# Mutating a minibinder against a Streptomyces DNA ligase family protein

The target is an ATP-dependent DNA ligase family profile domain-containing protein from an unclassified Streptomyces.

Target sequence: MAQAAEVIPPVRPFASGVAYEQKFDGYRALVFTPATPGGRVLLQTRRGALDQGAFPDLVAAAEQLPAGLVLDGELLVWDAEAGALSFEGLQRRAAARTRSDPALAAKLPAFFVAFDLLQQGGRELLDLPYVERRARLEALFTDHALTAPWTLCPMTTDPAQAREWLDSWTDVSGVEGIVRAS

Starting binder sequence: GEATATIEVAGFLWEFTAEYDADDGELEYMLEPIEDLEDVSDEEFLEILDTLVMRSEFDEDENRFRVRIHLGGEEYEIDLDVENMSDPEVRTVR

The predicted pose of the binder on its target:
């Protein structure tokens, strides 16, 4: 089930240093990998109410990531039967909380689209420009050959390409539009 | 802006929460159970959740979102004024 795209950016280029990223229909979330052995993965949504217990499949995948990361991104759910991203599926997973069983997670698997890297190796990165944080995020995906459920959010600094993305992606299930990052 | 509302459906008390981000024009909303009002099994609960459908529409003239929630054979509408998110308007439609 696709959601309607929102038209956010203007047709003209933004100020210098602006980046455009795909907007997905999901929950904004942070994934924390532990800094030390035996630590816990944390999954935190904007509200703070949705916890790692609701998405054990994503937590298990996060346990395989390098230590000391904080990923900022969008939590999504794939409807395996429909073959598409499903916001309703995401909401059902979240509402089930700890009452879900493995069959629900298999039917509606969780994915994470990362668009920023806030901490790496225990070091806070927000004192760095976005461009540098993005470069580290891209290197993380390449160096560790990250695959599903991890996805690197597509990004461009070219307003013309952002316009092409908006025009073509508004017809794609699960893609809501584009957003500006600076 | 943030909104919360409570609805009672299918033997549960549910909390609706929503957040509007004016920078990207996006409404993020979710529904979660906060209290069992009846004694239901986990299997019955998941069957109720299988009926959940939530959709939002934006009214540009009134600068408001309308979220429609179908759950357990019941329907609710929640109107959210982006200028006054703390006062959601809840209605049963059925």
């Amino acid at each position: 089930m696709a959601q309607a795209a929102e038209v956010i950016p203007p047709v003209r280029p933004f100020a210098s240093g602006v980046a455009y990223e795909q907007k997905f229909d999901g929950y904004r979330a942070l994934v924390f990998t532990p800094a030390t052995p035996g630590g816990r993965v944390l999954l935190q949504t904007r509200r703070g109410a949705l916890d790692q217990g609701a998405f054990p499949d994503l937590v298990a995948a996060a346990e395989q990531l390098p230590a000391g990361l904080v990923l900022d991104g969008e939590l999504l759910v794939w409807d395996a039967e429909a073959g598409a991203l499903s916001f309703e599926g995401l909401q059902r997973r979240a509402a089930a909380r700890t009452r879900s069983d493995p069959a629900l997670a298999a039917k509606l698997p969780a994915f994470f689209v990362a668009f920023d890297l806030l901490q790496q190796g225990g070091r806070e990165l927000l004192d760095l420009p976005y461009v540098e944080r993005r470069a580290r995020l891209e290197a993380l995906f390449t160096d560790h050959a990250l695959t599903a459920p991890w996805t690197l959010c597509p990004m461009t600094t070219d307003p013309a390409q952002a316009r092409e993305w908006l025009d073509s992606w508004t017809d794609v299930s699960g893609v809501e539009g584009i957003v500006r990052a600076s | 802006g943030e909104a919360t509302a409570t609805i009672e459906v299918a033997g549960f008390l549910w909390e609706f929460t929503a957040e509007y981000d004016a920078d990207d024009g996006e409404l993020e909303y979710m529904l979660e159970p906060i209290e069992d009002l009846e004694d239901v099994s986990d299997e019955e609960f998941l069957e109720i959740l299988d009926t959940l459908v939530m959709r939002s529409e934006f009214d540009e003239d009134e600068n408001r979102f309308r979220v429609r929630i179908h759950l357990g054979g019941e329907e609710y509408e929640i109107d959210l004024d982006v200028e006054n998110m703390s006062d959601p308007e809840v209605r049963t439609v059925r």

All structures and binding outcomes here are computed predictions, not laboratory measurements.

## Trial 1

What does E26I+Y29H, in the binder's third strand, do to the starting design?

Predicted binding is weaker, so the starting design remains the current lead. Binder Glu26 lies against target Lys23, near the like-charged target Glu176, and binder Tyr29 rests on target Phe87. Isoleucine would remove any repulsion, while histidine offers a smaller, more polar ring. The variant has no reliable placement on the target, and neither mutation can be blamed alone.

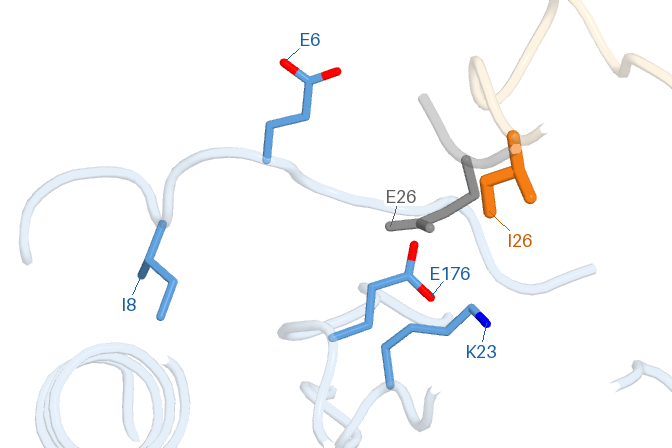
E26I, with the old side chain gray, the new one orange, and target Glu6, Ile8, Lys23 and Glu176 blue. Only one of the repeated predictions is pictured each time, with dashes for its possible hydrogen bonds; the text follows the consensus of the predictions, so the two can differ.

## Trial 2

How does Y29F, which removes a hydroxyl from the third strand, fare?

Predicted binding is about the same, and the mutation is not kept. Binder Phe29 meets target Phe87 as tyrosine does, suggesting that the hydroxyl is dispensable. Elsewhere, binder Glu2 gains a salt bridge to target Arg47, with no net benefit.

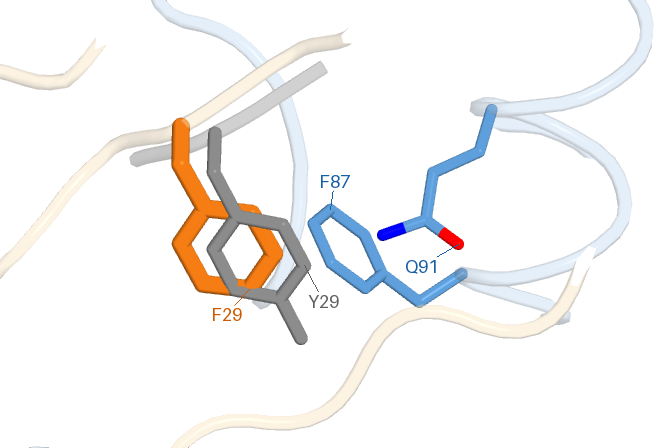
Y29F with target Phe87 and Gln91.

## Trial 3

What happens when E32Q neutralizes an acid in the third strand?

Predicted binding is stronger, and this variant becomes the current lead. Binder Glu32 forms salt bridges with target Arg47 and Arg97. Gln32 gives these up but still lies against Arg97 and hydrogen bonds to the backbone of target Ala94, while the binder shifts position. An amide, unlike a carboxylate, can donate a hydrogen bond to a backbone carbonyl, which may explain the gain.

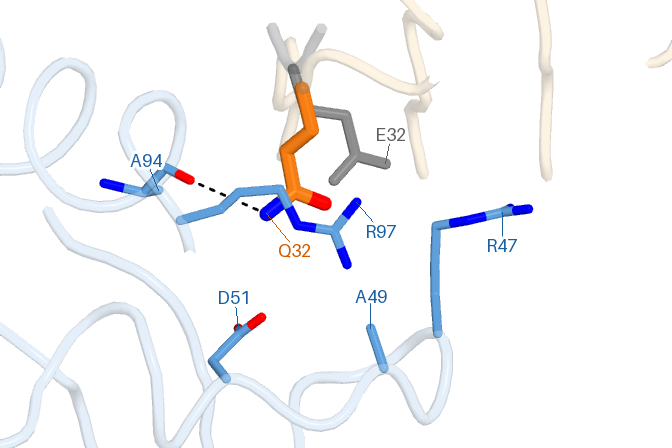
E32Q with target Arg47, Ala94 and Arg97.

## Trial 4

What follows from D36N+L49K, in the third strand and first helix?

The pair is strongly disfavored by the calculation and is dropped. In the current lead, binder Asp36 forms a salt bridge with target Arg99, and binder Leu49 nestles against target Arg92, Ala95 and Ala96. The variant cannot be placed reliably. Losing the ion pair, putting a positive charge beside Arg92, or both could be responsible.

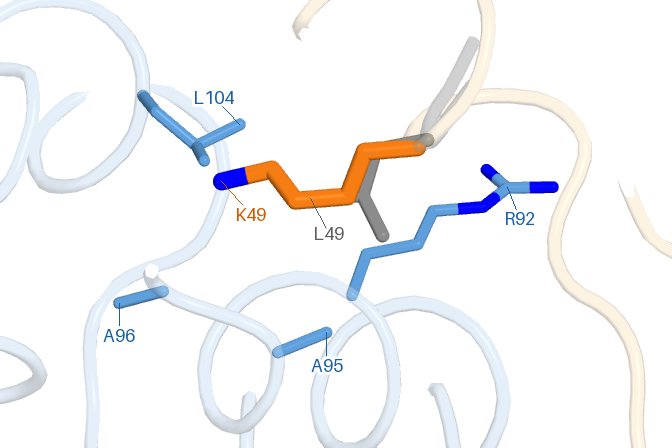
L49K with target Arg92, Ala95, Ala96 and Leu104.

## Trial 5

How does an aromatic ring in the first helix, L49F, compare?

Predicted binding is much weaker, so binder Leu49 stays. No dependable bound arrangement emerges for Phe49. Target Arg92, Ala95 and Ala96 form a helical surface that accommodates leucine, and a larger, rigid ring probably fits it poorly despite being hydrophobic.

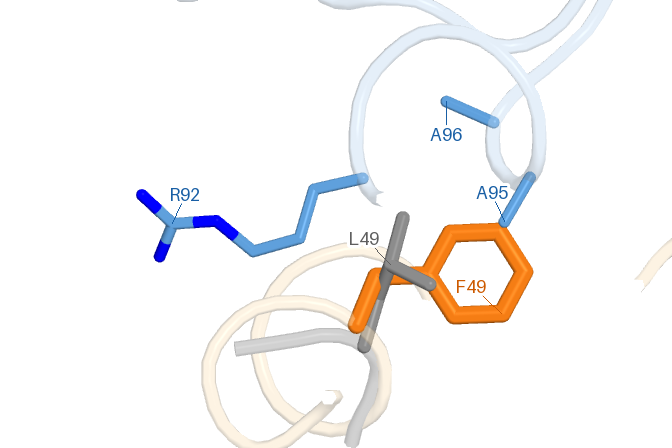
L49F with target Arg92, Ala95 and Ala96.

## Trial 6

What is the effect of E26I+E28S, replacing two third-strand acids?

The pair is computed to be very unfavorable and is discarded. Binder Glu26 only grazes target Lys23, whereas binder Glu28 lies against target Tyr27 and hydrogen bonds to the backbone of target Arg28. Serine may be too short to do the same. However, the variant's placement is uncertain, and E26I, also present in trial 1, could share the blame.

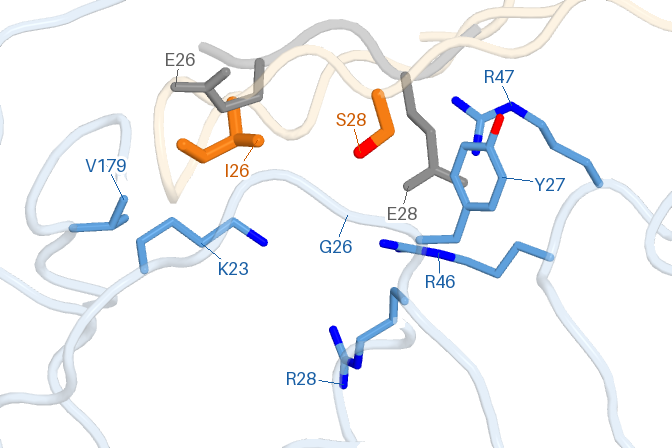
E26I+E28S with target Lys23, Tyr27 and Arg28.

## Trial 7

What does E28Q+L46V, in the third strand and first helix, do?

The calculation favors it, and both mutations join the current lead. Binder Gln28 retains the contact with target Tyr27 and the hydrogen bond to the target Arg28 backbone, and now also rests against Arg28. Binder Leu46 only brushes target Arg99 and Asp101, and Val46 makes no consistent contact. Glutamine, which preserves glutamate's reach, offers a plausible explanation, but neither mutation is tested alone.

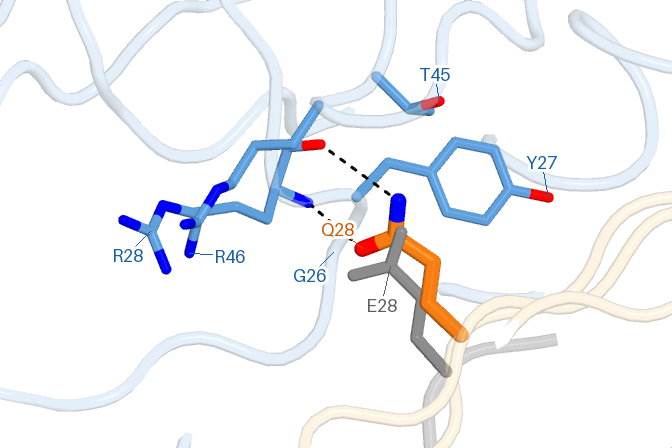
E28Q with target Gly26, Tyr27, Arg28, Thr45 and Arg46.

## Trial 8

How does E2F, in the first strand, affect the design?

Predicted binding is essentially unchanged, and the current lead keeps Glu2. This glutamate touches target Arg47 and forms a salt bridge with it, while Phe2 keeps only the contact. The ion pair may contribute little, or the ring may compensate for its loss.

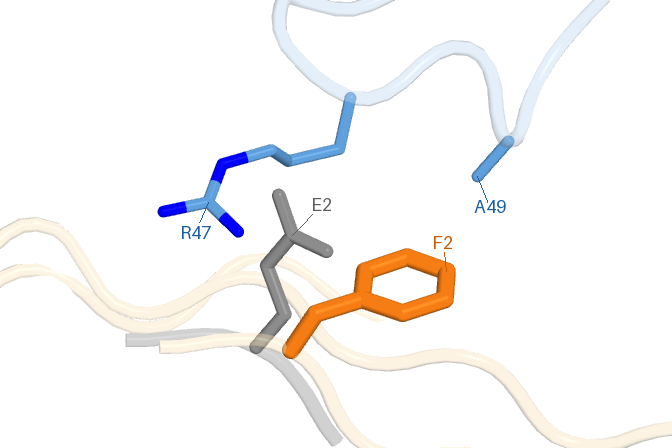
E2F with target Arg47 and Ala49.

## Trial 9

What comes of L52R, in the loop after the first helix?

It is computed to be highly unfavorable and is not kept. Binder Leu52 makes only glancing contact with target Gln91 and Ala95, which hardly explains so large a loss. The variant has no trustworthy placement, but repulsion from nearby target Arg92 or a disturbed binder loop are possible causes.

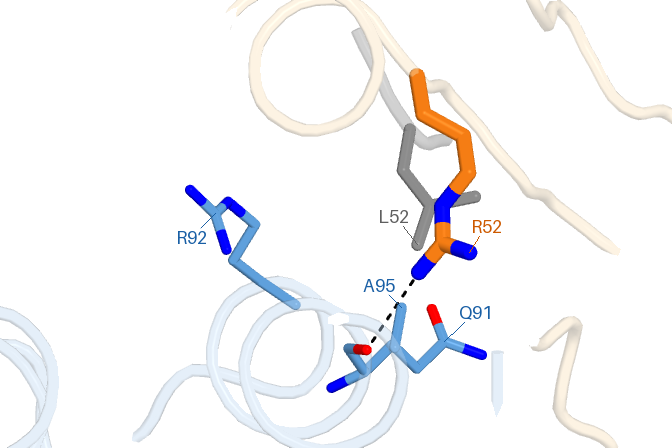
L52R with target Gln91, Arg92 and Ala95.

## Trial 10

What happens when F45Q swaps a ring for an amide in the first helix?

Predicted binding becomes far weaker, so binder Phe45 remains. Its ring sits against target Ala96 and Arg99, offering a broad surface suited to a methyl group and a long arginine side chain. With glutamine, no convincing complex emerges, perhaps because this nonpolar packing is lost.

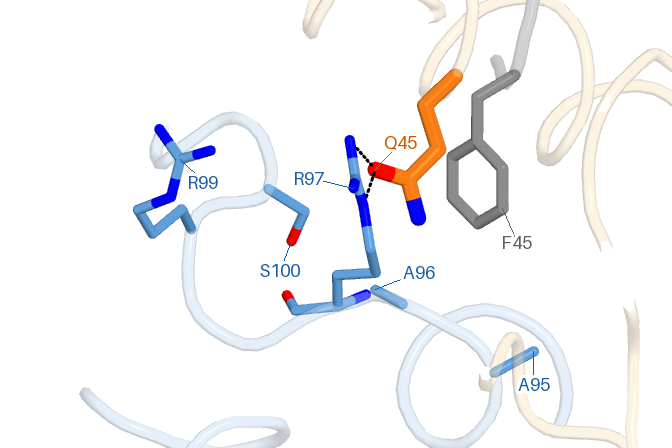
F45Q with target Ala95, Ala96, Arg97, Arg99 and Ser100.

## Trial 11

How does D21Q, in the second strand, fare?

The calculation is indifferent to it, and the current lead stands. Binder Asp21 has no persistent target contact at this stage, while the longer Gln21 reaches target Arg46 and hydrogen bonds to it. That bond may simply replace bonds to water, yielding little overall.

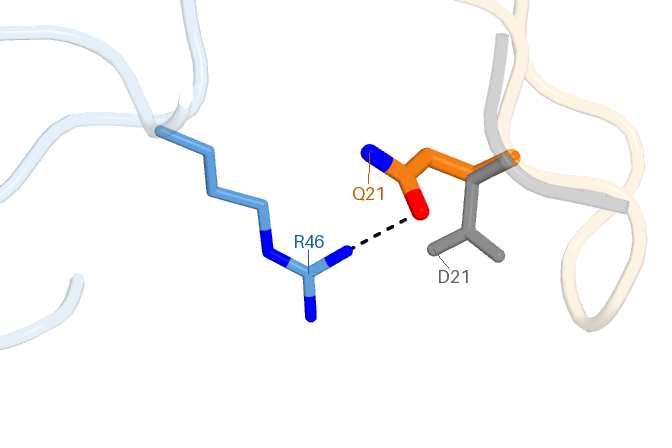
D21Q with target Arg46.

## Trial 12

What does L49M, exchanging hydrophobic side chains in the first helix, do?

The calculation strongly disfavors it, and leucine is retained. Binder Met49 still touches target Arg92 and Ala95 but loses the contact with Ala96. Together with L49F, this suggests that leucine's branched shape matters as well as its hydrophobicity.

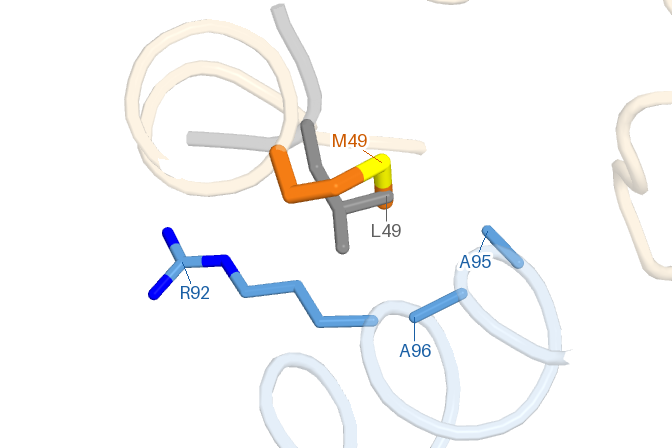
L49M with target Arg92, Ala95 and Ala96.

## Trial 13

How does an acid at the same position, L49D, compare?

Predicted binding is far weaker, and the mutation is dropped. Aspartate might in principle pair with target Arg92, but no reliable complex is found. A short, charged side chain is probably a poor substitute for binder Leu49 against target Ala95 and Ala96.

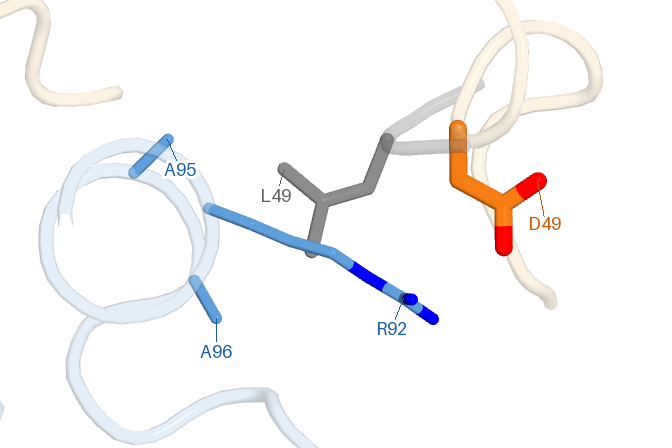
L49D, laid onto the earlier design's pose, with target Arg92, Ala95 and Ala96.

## Trial 14

What is the effect of P33Y, in the third strand?

The mutation is computed to be favorable and enters the current lead. Binder Pro33 lies against target Ala95 and Arg97, with a backbone hydrogen bond to Arg97. Tyr33 keeps that bond, adds a backbone-to-backbone hydrogen bond with Ala95, and leans on target Arg99.

Nearby, binder Leu31 also pairs its backbone with that of Ala95, and binder Trp14 gains contact with the same alanine, while binder Gln32 loses its bond to target Ala94. Proline lacks a backbone NH, so restoring one probably allows this strand-like pairing. The tyrosine ring's own contribution is not isolated.

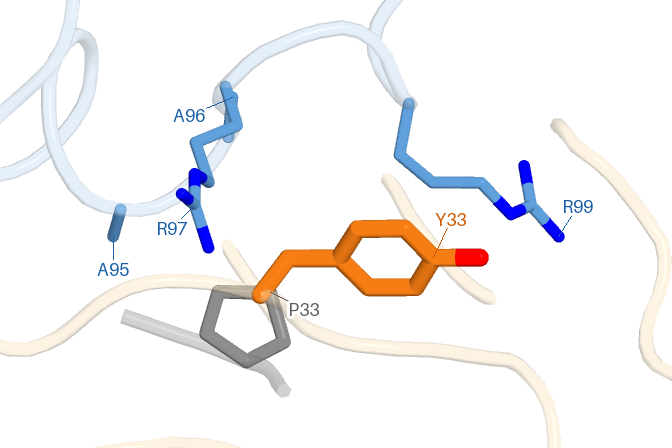
P33Y with target Ala95, Ala96, Arg97 and Arg99.

## Trial 15

What does adding a hydroxyl through F58Y, in the fourth strand, do?

Predicted binding stays level, so the mutation is left out. Neither ring at binder position 58 engages the target consistently. A salt bridge appears elsewhere, between binder Asp24 and target Arg28, without evident benefit.

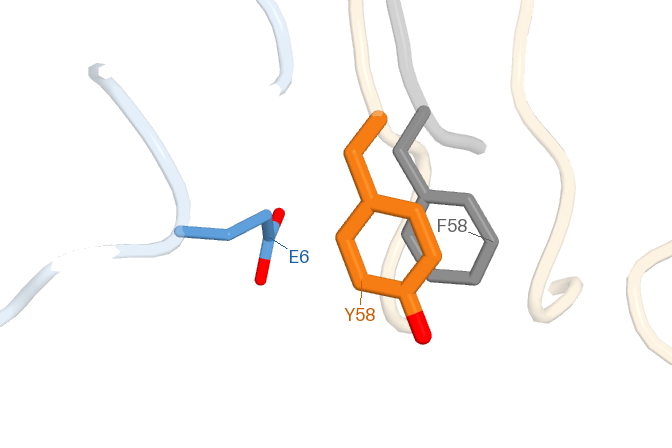
F58Y with target Glu6.

## Trial 16

How does E60P, in a binder loop, fare?

It is computed to be neutral and is not adopted. Neither Glu60 nor Pro60 makes lasting contact with the target, and the loop apparently tolerates proline's restricted backbone.

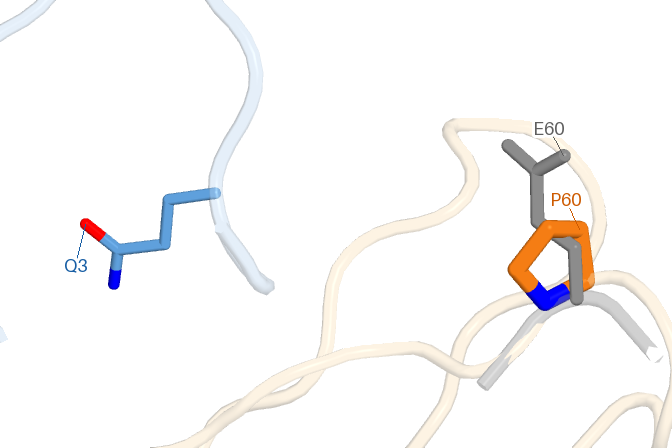
E60P with target Gln3.

## Trial 17

What happens with E2V, in the first strand?

Predicted binding is about the same, leaving the current lead in place. Binder Val2 touches target Arg47 without glutamate's salt bridge. Since glutamate, phenylalanine and valine fare alike, that ion pair appears dispensable.

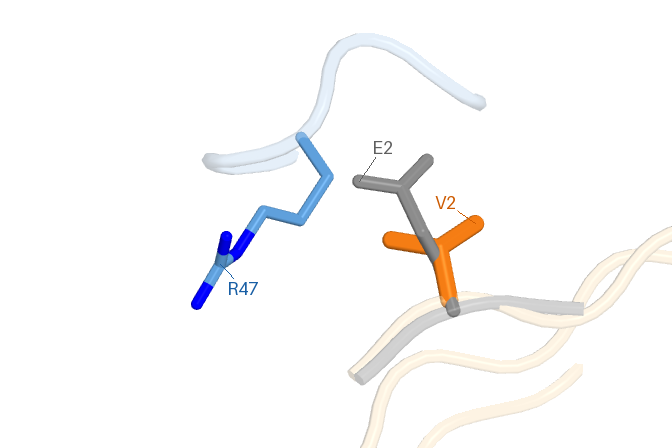
E2V with target Arg47.

## The final design and what the target wants

The best design comes from trial 14 and carries E28Q+E32Q+P33Y+L46V. Its predicted binding is much stronger than that of the starting design, and its interface is modelled with confidence.

Final binder sequence: GEATATIEVAGFLWEFTAEYDADDGELQYMLQYIEDLEDVSDEEFVEILDTLVMRSEFDEDENRFRVRIHLGGEEYEIDLDVENMSDPEVRTVR

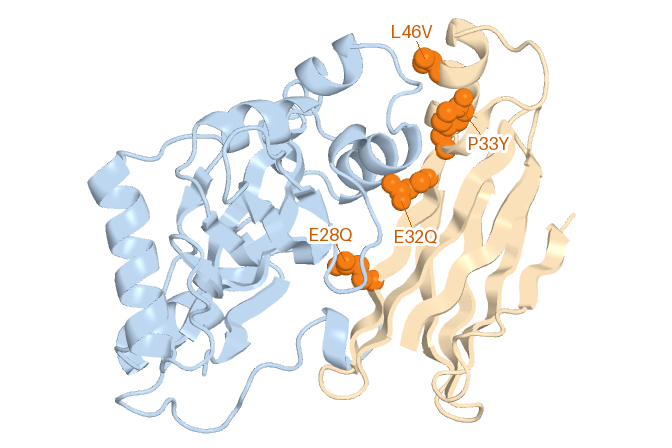
The final complex, with the target pale blue, the binder pale orange, and side chains that differ from the start as orange spheres.

The predictions favor a binder that holds the target's Arg92 to Arg99 stretch with both a helix and a strand. On the helix, they favor leucine at position 49 and the ring of Phe45, which together cover target Ala95 and Ala96 and touch the flanking arginines. On the strand, they favor neutral glutamine at 32 and tyrosine at 33, with the backbones of residues 31 and 33 free to pair with Ala95. Binder Asp36 and Asp42 form salt bridges with target Arg99, though neither is tested alone.

A second patch, around target Tyr27 and Arg28, is met by binder Gln28, Tyr29 and Met30. A long polar side chain seems to suit position 28, and either tyrosine or phenylalanine serves at 29.

The calculation disfavors every tested replacement of binder Leu49, as well as glutamine at 45 and arginine at 52. Binder positions 2, 21, 58 and 60 tolerate the changes tried. Although this target surface is rich in arginine, the predictions appear to reward close nonpolar fit and hydrogen bonds to its backbone more than additional salt bridges.